Designing a minibinder against a MOSC domain-containing protein

The target, a MOSC domain-containing protein from Gammaproteobacteria: MSLYVAGLAVYPLKSAAGIRVEEARLTPWGLEWDRRWMLVDDQGCFVTQRQMARMALLRVSVENGILQVAAPDMPLLSAIPVDPTALVVTVWSDRVQACTVSAAADEWFTRFLGKSVRLVFFPQSSHRTVDPAWAGTGHCTSFSDGFPLLVTSTSGMDALSELWGKSVDWLRFRPNIVIGGSDQAFAEDDWSKLQINGTNLALVKPCSRCVIPSIDPATSNKDKGFLEMLASVRRQSDGKVYLGQNAIIVSELVEKNTWIHSGDAVSVLASRCKG

The starting binder, 94 residues long: MTREERRAEIRARLRELRRELSGSHDRRVVILAQAMRGQLRTADDPEERRKIAEEMFKMMRKVVEEFPEERKETGEEYLRLLLELVLSGDDDDF

Backbone model:
Amino acid sequence: MSLYVAGLAVYPLKSAAGIRVEEARLTPWGLEWDRRWMLVDDQGCFVTQRQMARMALLRVSVENGILQVAAPDMPLLSAIPVDPTALVVTVWSDRVQACTVSAAADEWFTRFLGKSVRLVFFPQSSHRTVDPAWAGTGHCTSFSDGFPLLVTSTSGMDALSELWGKSVDWLRFRPNIVIGGSDQAFAEDDWSKLQINGTNLALVKPCSRCVIPSIDPATSNKDKGFLEMLASVRRQSDGKVYLGQNAIIVSELVEKNTWIHSGDAVSVLASRCKG
Amino acid sequence: MTREERRAEIRARLRELRRELSGSHDRRVVILAQAMRGQLRTADDPEERRKIAEEMFKMMRKVVEEFPEERKETGEEYLRLLLELVLSGDDDDF
Repeated sequence: MSLYVAGLAVYPLKSAAGIRVEEARLTPWGLEWDRRWMLVDDQGCFVTQRQMARMALLRVSVENGILQVAAPDMPLLSAIPVDPTALVVTVWSDRVQACTVSAAADEWFTRFLGKSVRLVFFPQSSHRTVDPAWAGTGHCTSFSDGFPLLVTSTSGMDALSELWGKSVDWLRFRPNIVIGGSDQAFAEDDWSKLQINGTNLALVKPCSRCVIPSIDPATSNKDKGFLEMLASVRRQSDGKVYLGQNAIIVSELVEKNTWIHSGDAVSVLASRCKG
Repeated sequence: MTREERRAEIRARLRELRRELSGSHDRRVVILAQAMRGQLRTADDPEERRKIAEEMFKMMRKVVEEFPEERKETGEEYLRLLLELVLSGDDDDF
């Protein structure tokens, strides 16, 4: 089976639209710039598409370390830091040291979303530990849901597209790395360790899915029946619905030169055994 | 014939049937079987495994019922052999 990188994406602002890329640098937090910015409410708690589907309309890029944001009927935002101040924010069950960006950015997002929010940044000096029960010690992430990387397969998307009756865009599941070349639906469930361009990844925890995949990434509309279709094939014995595998980097990174490219060959170094 | 020999014979026949079922609407039954395999591999409790199989075979039977008449025998043979494999062991290699 000739496996390859079929797609790459980064999500610099948590819950905003993703950026398809042809190459990405690996960092200790995952793909460079992935989930380095986040919106929080007035209590410092993270905000996602789950509460505010319009976040899917936020189009972002990163230029010289500065987040650029576009949205319907809004001027372009260049989120230049102004007197960054440390604060503790909450993402899921984690309390994380972050810093402010600017009052102008906060006002911009508040206007677009219709609710008071702040833009925060995960600085290089911050630390957020991946749950050692799943990953062992020594692994970190940024404002992700808990892991630095999410891996899916084209074979899973092809299966869903057949059942749905139309093409399922893999961006619905917000993966960082999409693997092609397998004819087995949801093939990533069988992999425990991969090698891509000399870097080893461990696939350590199935990714549970919520309402977000039902939101069309192009329109922000919820597709009625999508979650029912997904659940029909992906609900597990614990009652939860799973698609994709959370992953960590388990080899040493050579700082500037650790890149993944679309088309890179992928080797399965270890598979999961039955029972 | 031993249990292991029968299971190997069934897997070989299922591979042939999957090739016959690779067109258009026929793929749905194969996709559902692959999903069932994944669900069974994560369930250790025999009662949970039985419930998974019951629900998934119900869905697969509905798909086969929608096959054109000339392909219904192929679909039915696929389900019959798949069920025999699932019932004959804890091993979900199919």

The site includes a helical patch of the target around A159, E162 and L163, a stretch from D183 to D190, a segment from S232 to S237, and the end of the chain near K274. The starting binder meets it mainly through its second helix, with smaller contributions from helix 3 and the tail. All structures and binding outcomes here come from computation, and none from experiment. Each trial makes substitutions in the parent, the best design up to that point, and is compared with it.

1. What do R27K and I31M, both in the binder's helix 2, do? The variant is predicted to bind worse. In the parent, R27 forms a salt bridge with the target's E162, and I31 rests against the target's A159, E162 and L163. Lysine keeps the charge but has fewer hydrogen-bond donors, while methionine trades a compact, branched shape for a flexible one. Either could loosen this patch, but the variant has no reliable pose to examine. The starting design remains the parent.

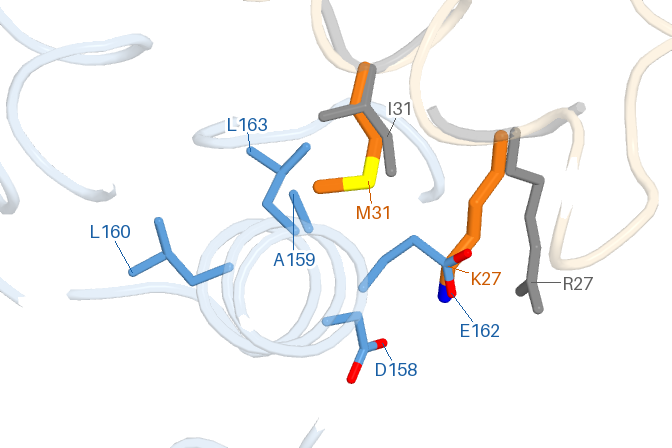
R27K and I31M laid onto the parent's pose near the target's A159, E162 and L163, with old side chains in gray, new ones in orange and target residues in blue. The close-ups each come from a single predicted structure, whose polar contacts are dashed; a bond that most other predictions lack is treated as absent in the text.

2. How does the binder fare with R27G and L32M in helix 2 and M59L in helix 3? Predicted binding is worse, and the parent stays. Glycine removes the side chain that pairs with the target's E162 and also tends to destabilize helices. The other changes are milder, at L32, which grazes the target's V233, and M59, which lies against its S232. Losing the salt bridge is a plausible cause, though the variant cannot be placed with confidence.

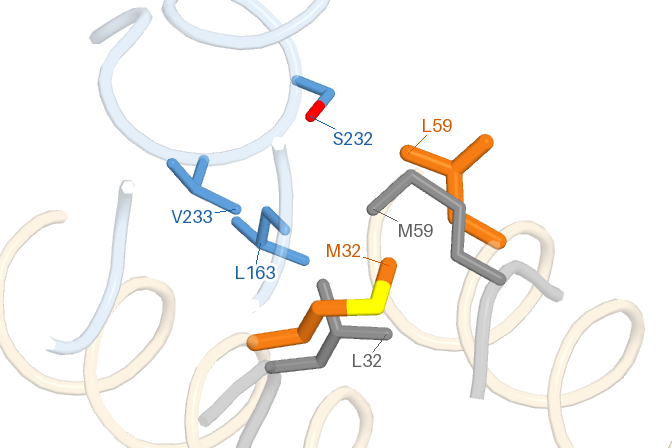
L32M and M59L with the target's L163, S232 and V233.

3. What happens when R27K, Q34S and Q39Y are combined in helix 2? This design is predicted to bind worse and is set aside. Besides R27's salt bridge, it alters Q34, which leans on the target's Q184 and A185, and Q39, which hydrogen-bonds to the target's backbone at V233 and R235. Serine may be too short to replace the first glutamine, and tyrosine cannot copy the amide geometry of the second. With the pose uncertain, their effects cannot be separated.

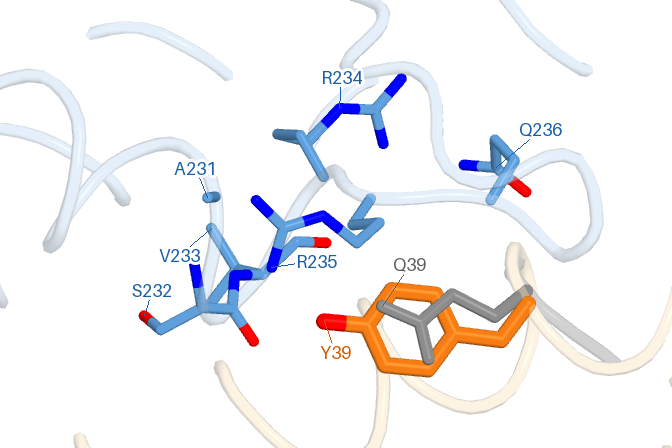
Q39Y laid onto the parent's pose beside the target's A231 to Q236.

4. What follows from R37Q in helix 2 and D91Q in the tail? The pair is expected to bind worse, so neither is kept. In the parent, R37 pairs with the target's D190, and D91 with the target's K274. Glutamine is polar but neutral and can form neither salt bridge. Lost charge pairing is a reasonable inference, although no dependable model of the new interface emerges.

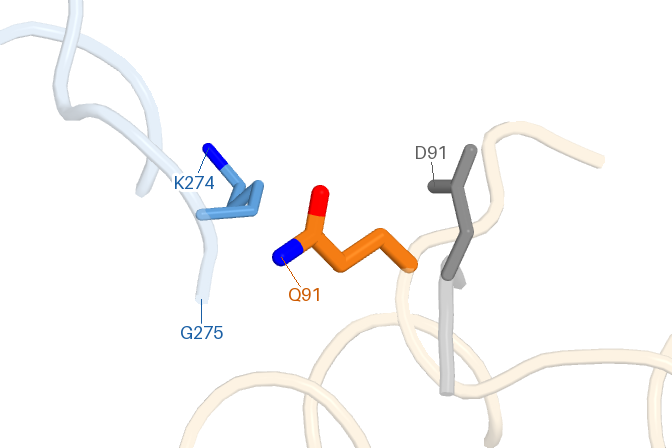
D91Q with the target's K274 and G275.

5. Where do R28Y in helix 2, M59F in helix 3 and D91G in the tail take the design? They take it to worse predicted binding, and the parent is unchanged. R28 lies against the target's acidic E162, and M59 against its small S232. Rigid rings may fit these places less well than flexible chains, while glycine gives up D91's salt bridge with the target's K274. The variant's position on the target is unresolved, so any of the three could matter.

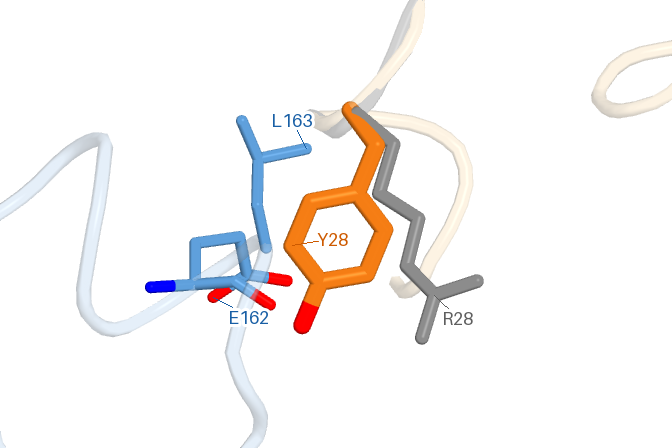
R28Y laid onto the parent's pose near the target's E162 and L163.

6. What is the effect of R28N and Q39E in helix 2? The binder is predicted to bind worse, with no trustworthy pose, and both are discarded. Asparagine, like tyrosine before it, removes a positive charge beside the target's E162. Glutamate has nearly glutamine's shape but cannot donate a hydrogen bond to a backbone carbonyl. Q39's bonds to the target's V233 and R235 may need that donor, held at the right distance.

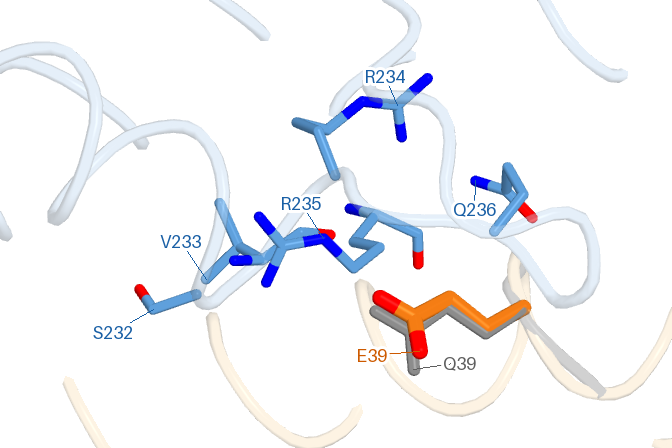
Q39E laid onto the parent's pose beside the target's S232 to Q236.

7. How do G38H and T42S in helix 2, together with D90F in the tail, compare with the parent? The variant is predicted to bind better and becomes the new parent. G38 only brushed the target's Q236, whereas H38 hydrogen-bonds to the backbone of the target's A185 and F186 and nestles against F186 and D189. S42 keeps threonine's hydrogen bond to Q236 and adds one, through its backbone, to the target's S237. Neither D90 nor F90 makes lasting contact, and Q39 loses its bond to the target's V233. A polar ring filling the space beside glycine is the likeliest explanation, but it is not tested alone.

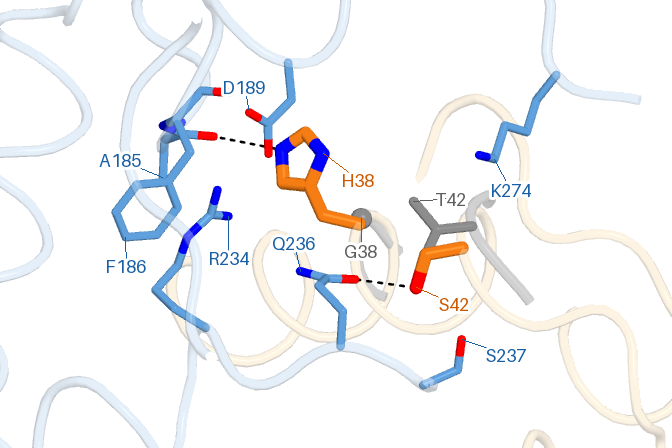
G38H and T42S among the target's A185, F186, D189, Q236 and S237.

8. What comes of L32F in helix 2 with M56V and M59Y in helix 3? Worse binding is predicted, so the parent from trial 7 stands. L32 now sits against the target's L163, but F32 contacts V233 instead. V56 and Y59 both fail to hold the target's S232, which M56 touched lightly and M59 more fully. The binder's H38 also loses its packing against the target's F186. New contacts from the binder's E48 to S237 and F90 to G275 apparently do not compensate.

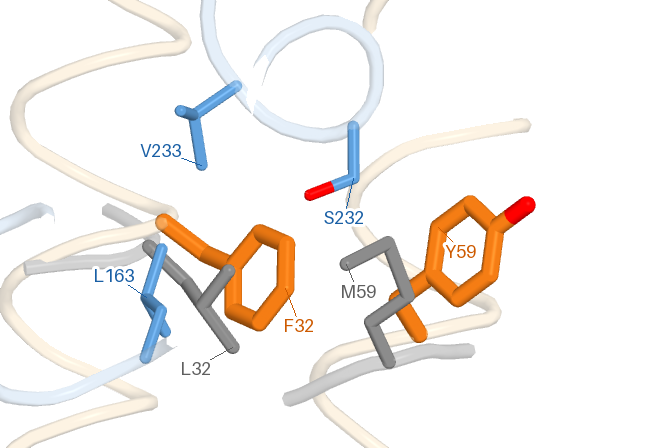
L32F and M59Y with the target's L163, S232 and V233.

9. What about M60Y in helix 3 and E76L in helix 4? This variant is predicted to bind far worse and is dropped. Neither original residue has a persistent contact with the target, yet the variant has no credible pose. The contacts do not explain this. One possibility is that the substitutions disturb the packing of the binder's own helices.

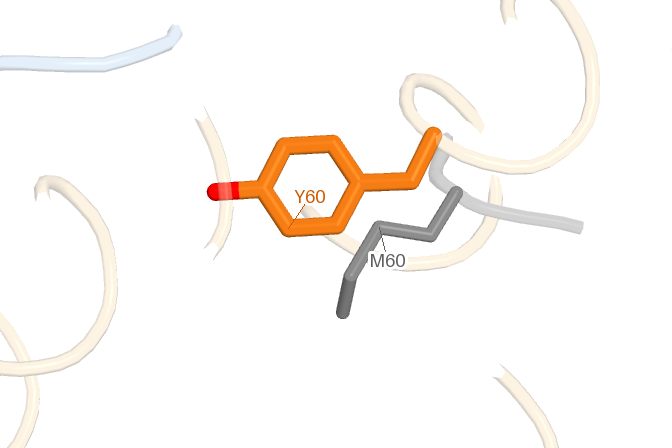
M60Y, with no target residue close enough to be drawn.

10. How does the design respond to I31H in helix 2 and M56Y in helix 3? Its predicted binding is far worse, and the parent is retained. Histidine puts a polar ring where isoleucine covers the target's A159, E162 and L163, a largely nonpolar patch. Tyrosine adds bulk where M56 just reaches the target's S232. The pose is too uncertain to show which matters, but this result and trial 1 are both consistent with a preference for a branched hydrophobic residue at 31.

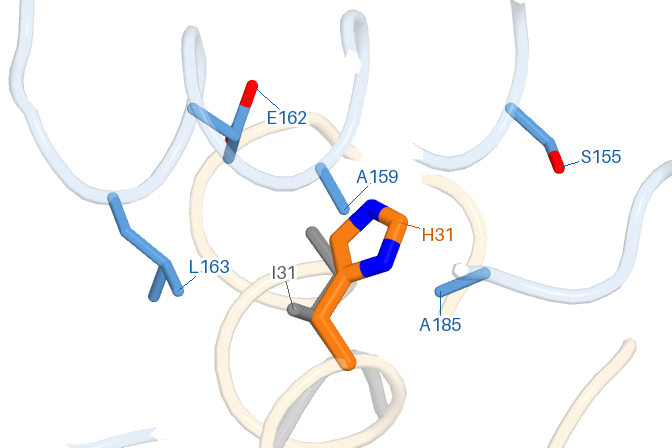
I31H laid onto the parent's pose near the target's A159, E162, L163 and A185.

11. What do M56Q in helix 3 and E73P in helix 4 bring? They bring better predicted binding, and both are carried forward. Where methionine skimmed the target's S232, Q56 hydrogen-bonds to its backbone. Position 73 stays clear of the target before and after, and the binder's L32 loses contact with the target's L163. Glutamine keeps roughly methionine's reach and adds an amide, a combination that neither valine nor tyrosine offers. That may explain the gain, although proline could contribute through the fold.

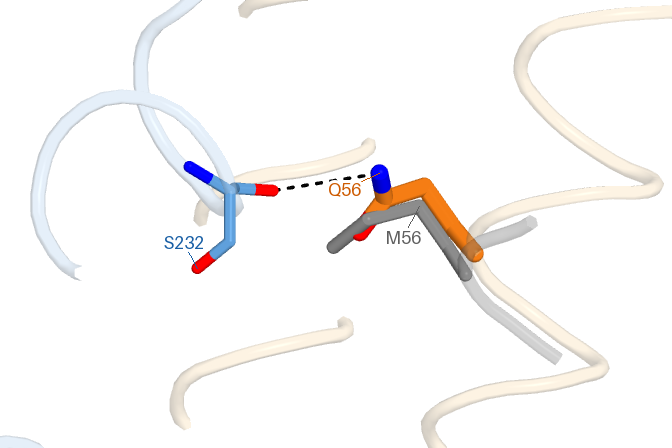
M56Q beside the target's S232.

12. What results from L32W and R41Y in helix 2? The design is expected to bind far worse, and neither substitution is adopted. In the parent, R41 forms a salt bridge with the target's D190, hydrogen-bonds to the backbone of R272, and lies against K274, to which its own backbone also bonds. Tyrosine lacks the charge and flexibility that probably support this network. Tryptophan, meanwhile, is much larger than L32, which only grazes the target's V233. No convincing pose is found, so the cause remains open.

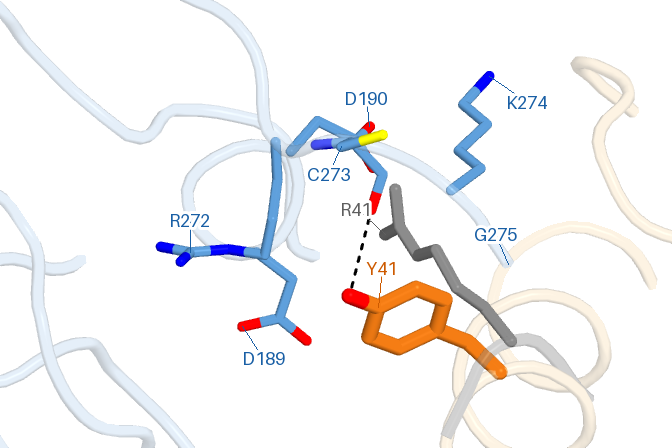
R41Y with the target's D189, D190 and R272 to G275.

13. What is the result of D45S, in the loop after helix 2, and E48D in helix 3? The variant is predicted to bind better and takes over as parent. Position 45 makes no sustained target contact as either residue. E48 had only a glancing contact with the target's S237, whereas the shorter D48 settles against it. The gain may reflect that closer fit, or serine's influence on the loop between the helices.

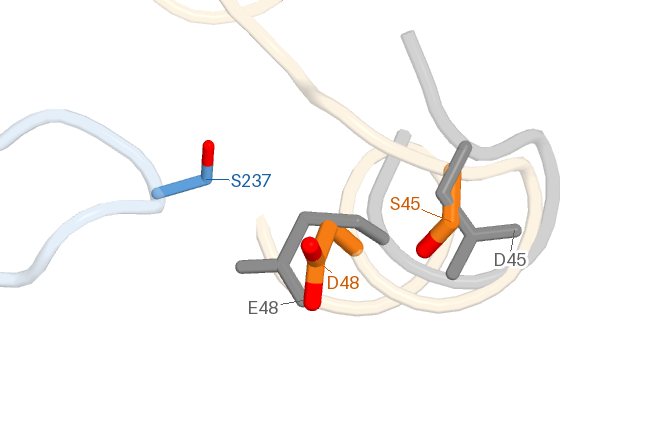
D45S and E48D near the target's S237.

14. How do H25G in helix 2, M59L in helix 3 and D91I in the tail play out? Together they are predicted to bind worse, and the parent holds. Position 25 is at the edge of contact with the target's E162 as either residue, and position 91, by now disengaged, stays so. L59 only brushes the target's S232, which M59 lay against, and a salt bridge between the binder's R18 and the target's D183 disappears. Methionine's long, flexible chain may suit position 59 better than leucine or the rings tried earlier, though none was tested alone.

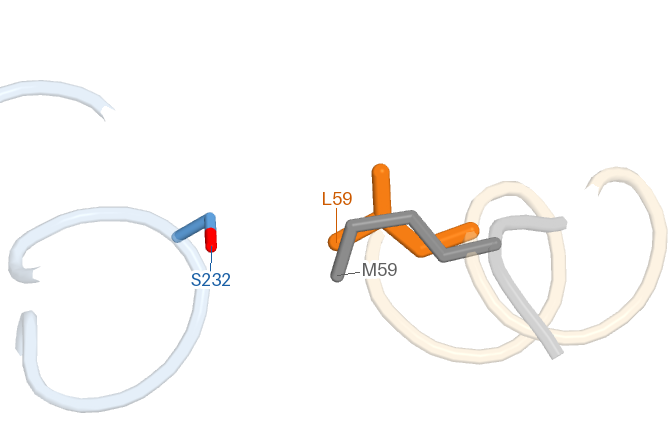
M59L beside the target's S232.

The best design comes from trial 13 and carries G38H, T42S, D45S, E48D, M56Q, E73P and D90F. It is predicted to bind far better than the starting design, and its modelled interface is confident.

Its sequence: MTREERRAEIRARLRELRRELSGSHDRRVVILAQAMRHQLRSADSPEDRRKIAEEQFKMMRKVVEEFPEERKPTGEEYLRLLLELVLSGFDDDF

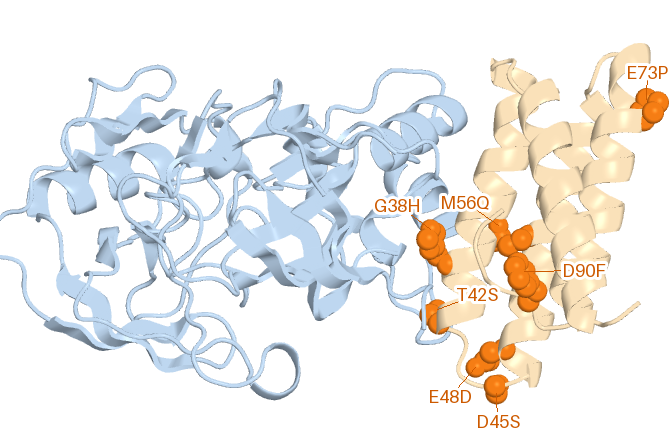
The final complex, with the target in pale blue, the binder in pale orange and side chains that differ from the start as orange spheres.

The predictions favor a binder whose helix 2 carries the interface, with positive charges facing the target's acids: R27 and R28 at E162, R37 at D190 and, from helix 1, R18 at D183. They favor moderately sized nonpolar residues in the middle, with the binder's I31 and L32 at the target's L163 and A35 at F186 and V233. Around these, polar side chains reach the target's backbone: Q34 to A185, H38 to A185 and F186, Q39 to R235, R41 to R272, and Q56 to S232. Short polar residues at binder positions 42 and 48 suit the target's Q236 and S237, and methionine at 59 suits S232.

Because substitutions always came in groups, the cautions are inferences. The predictions argue against replacing the interface arginines, I31 or Q39, and against aromatic rings at binder positions 28, 32, 56 and 59. Even positions away from the target, such as the binder's 60 and 76, should not be assumed free to change.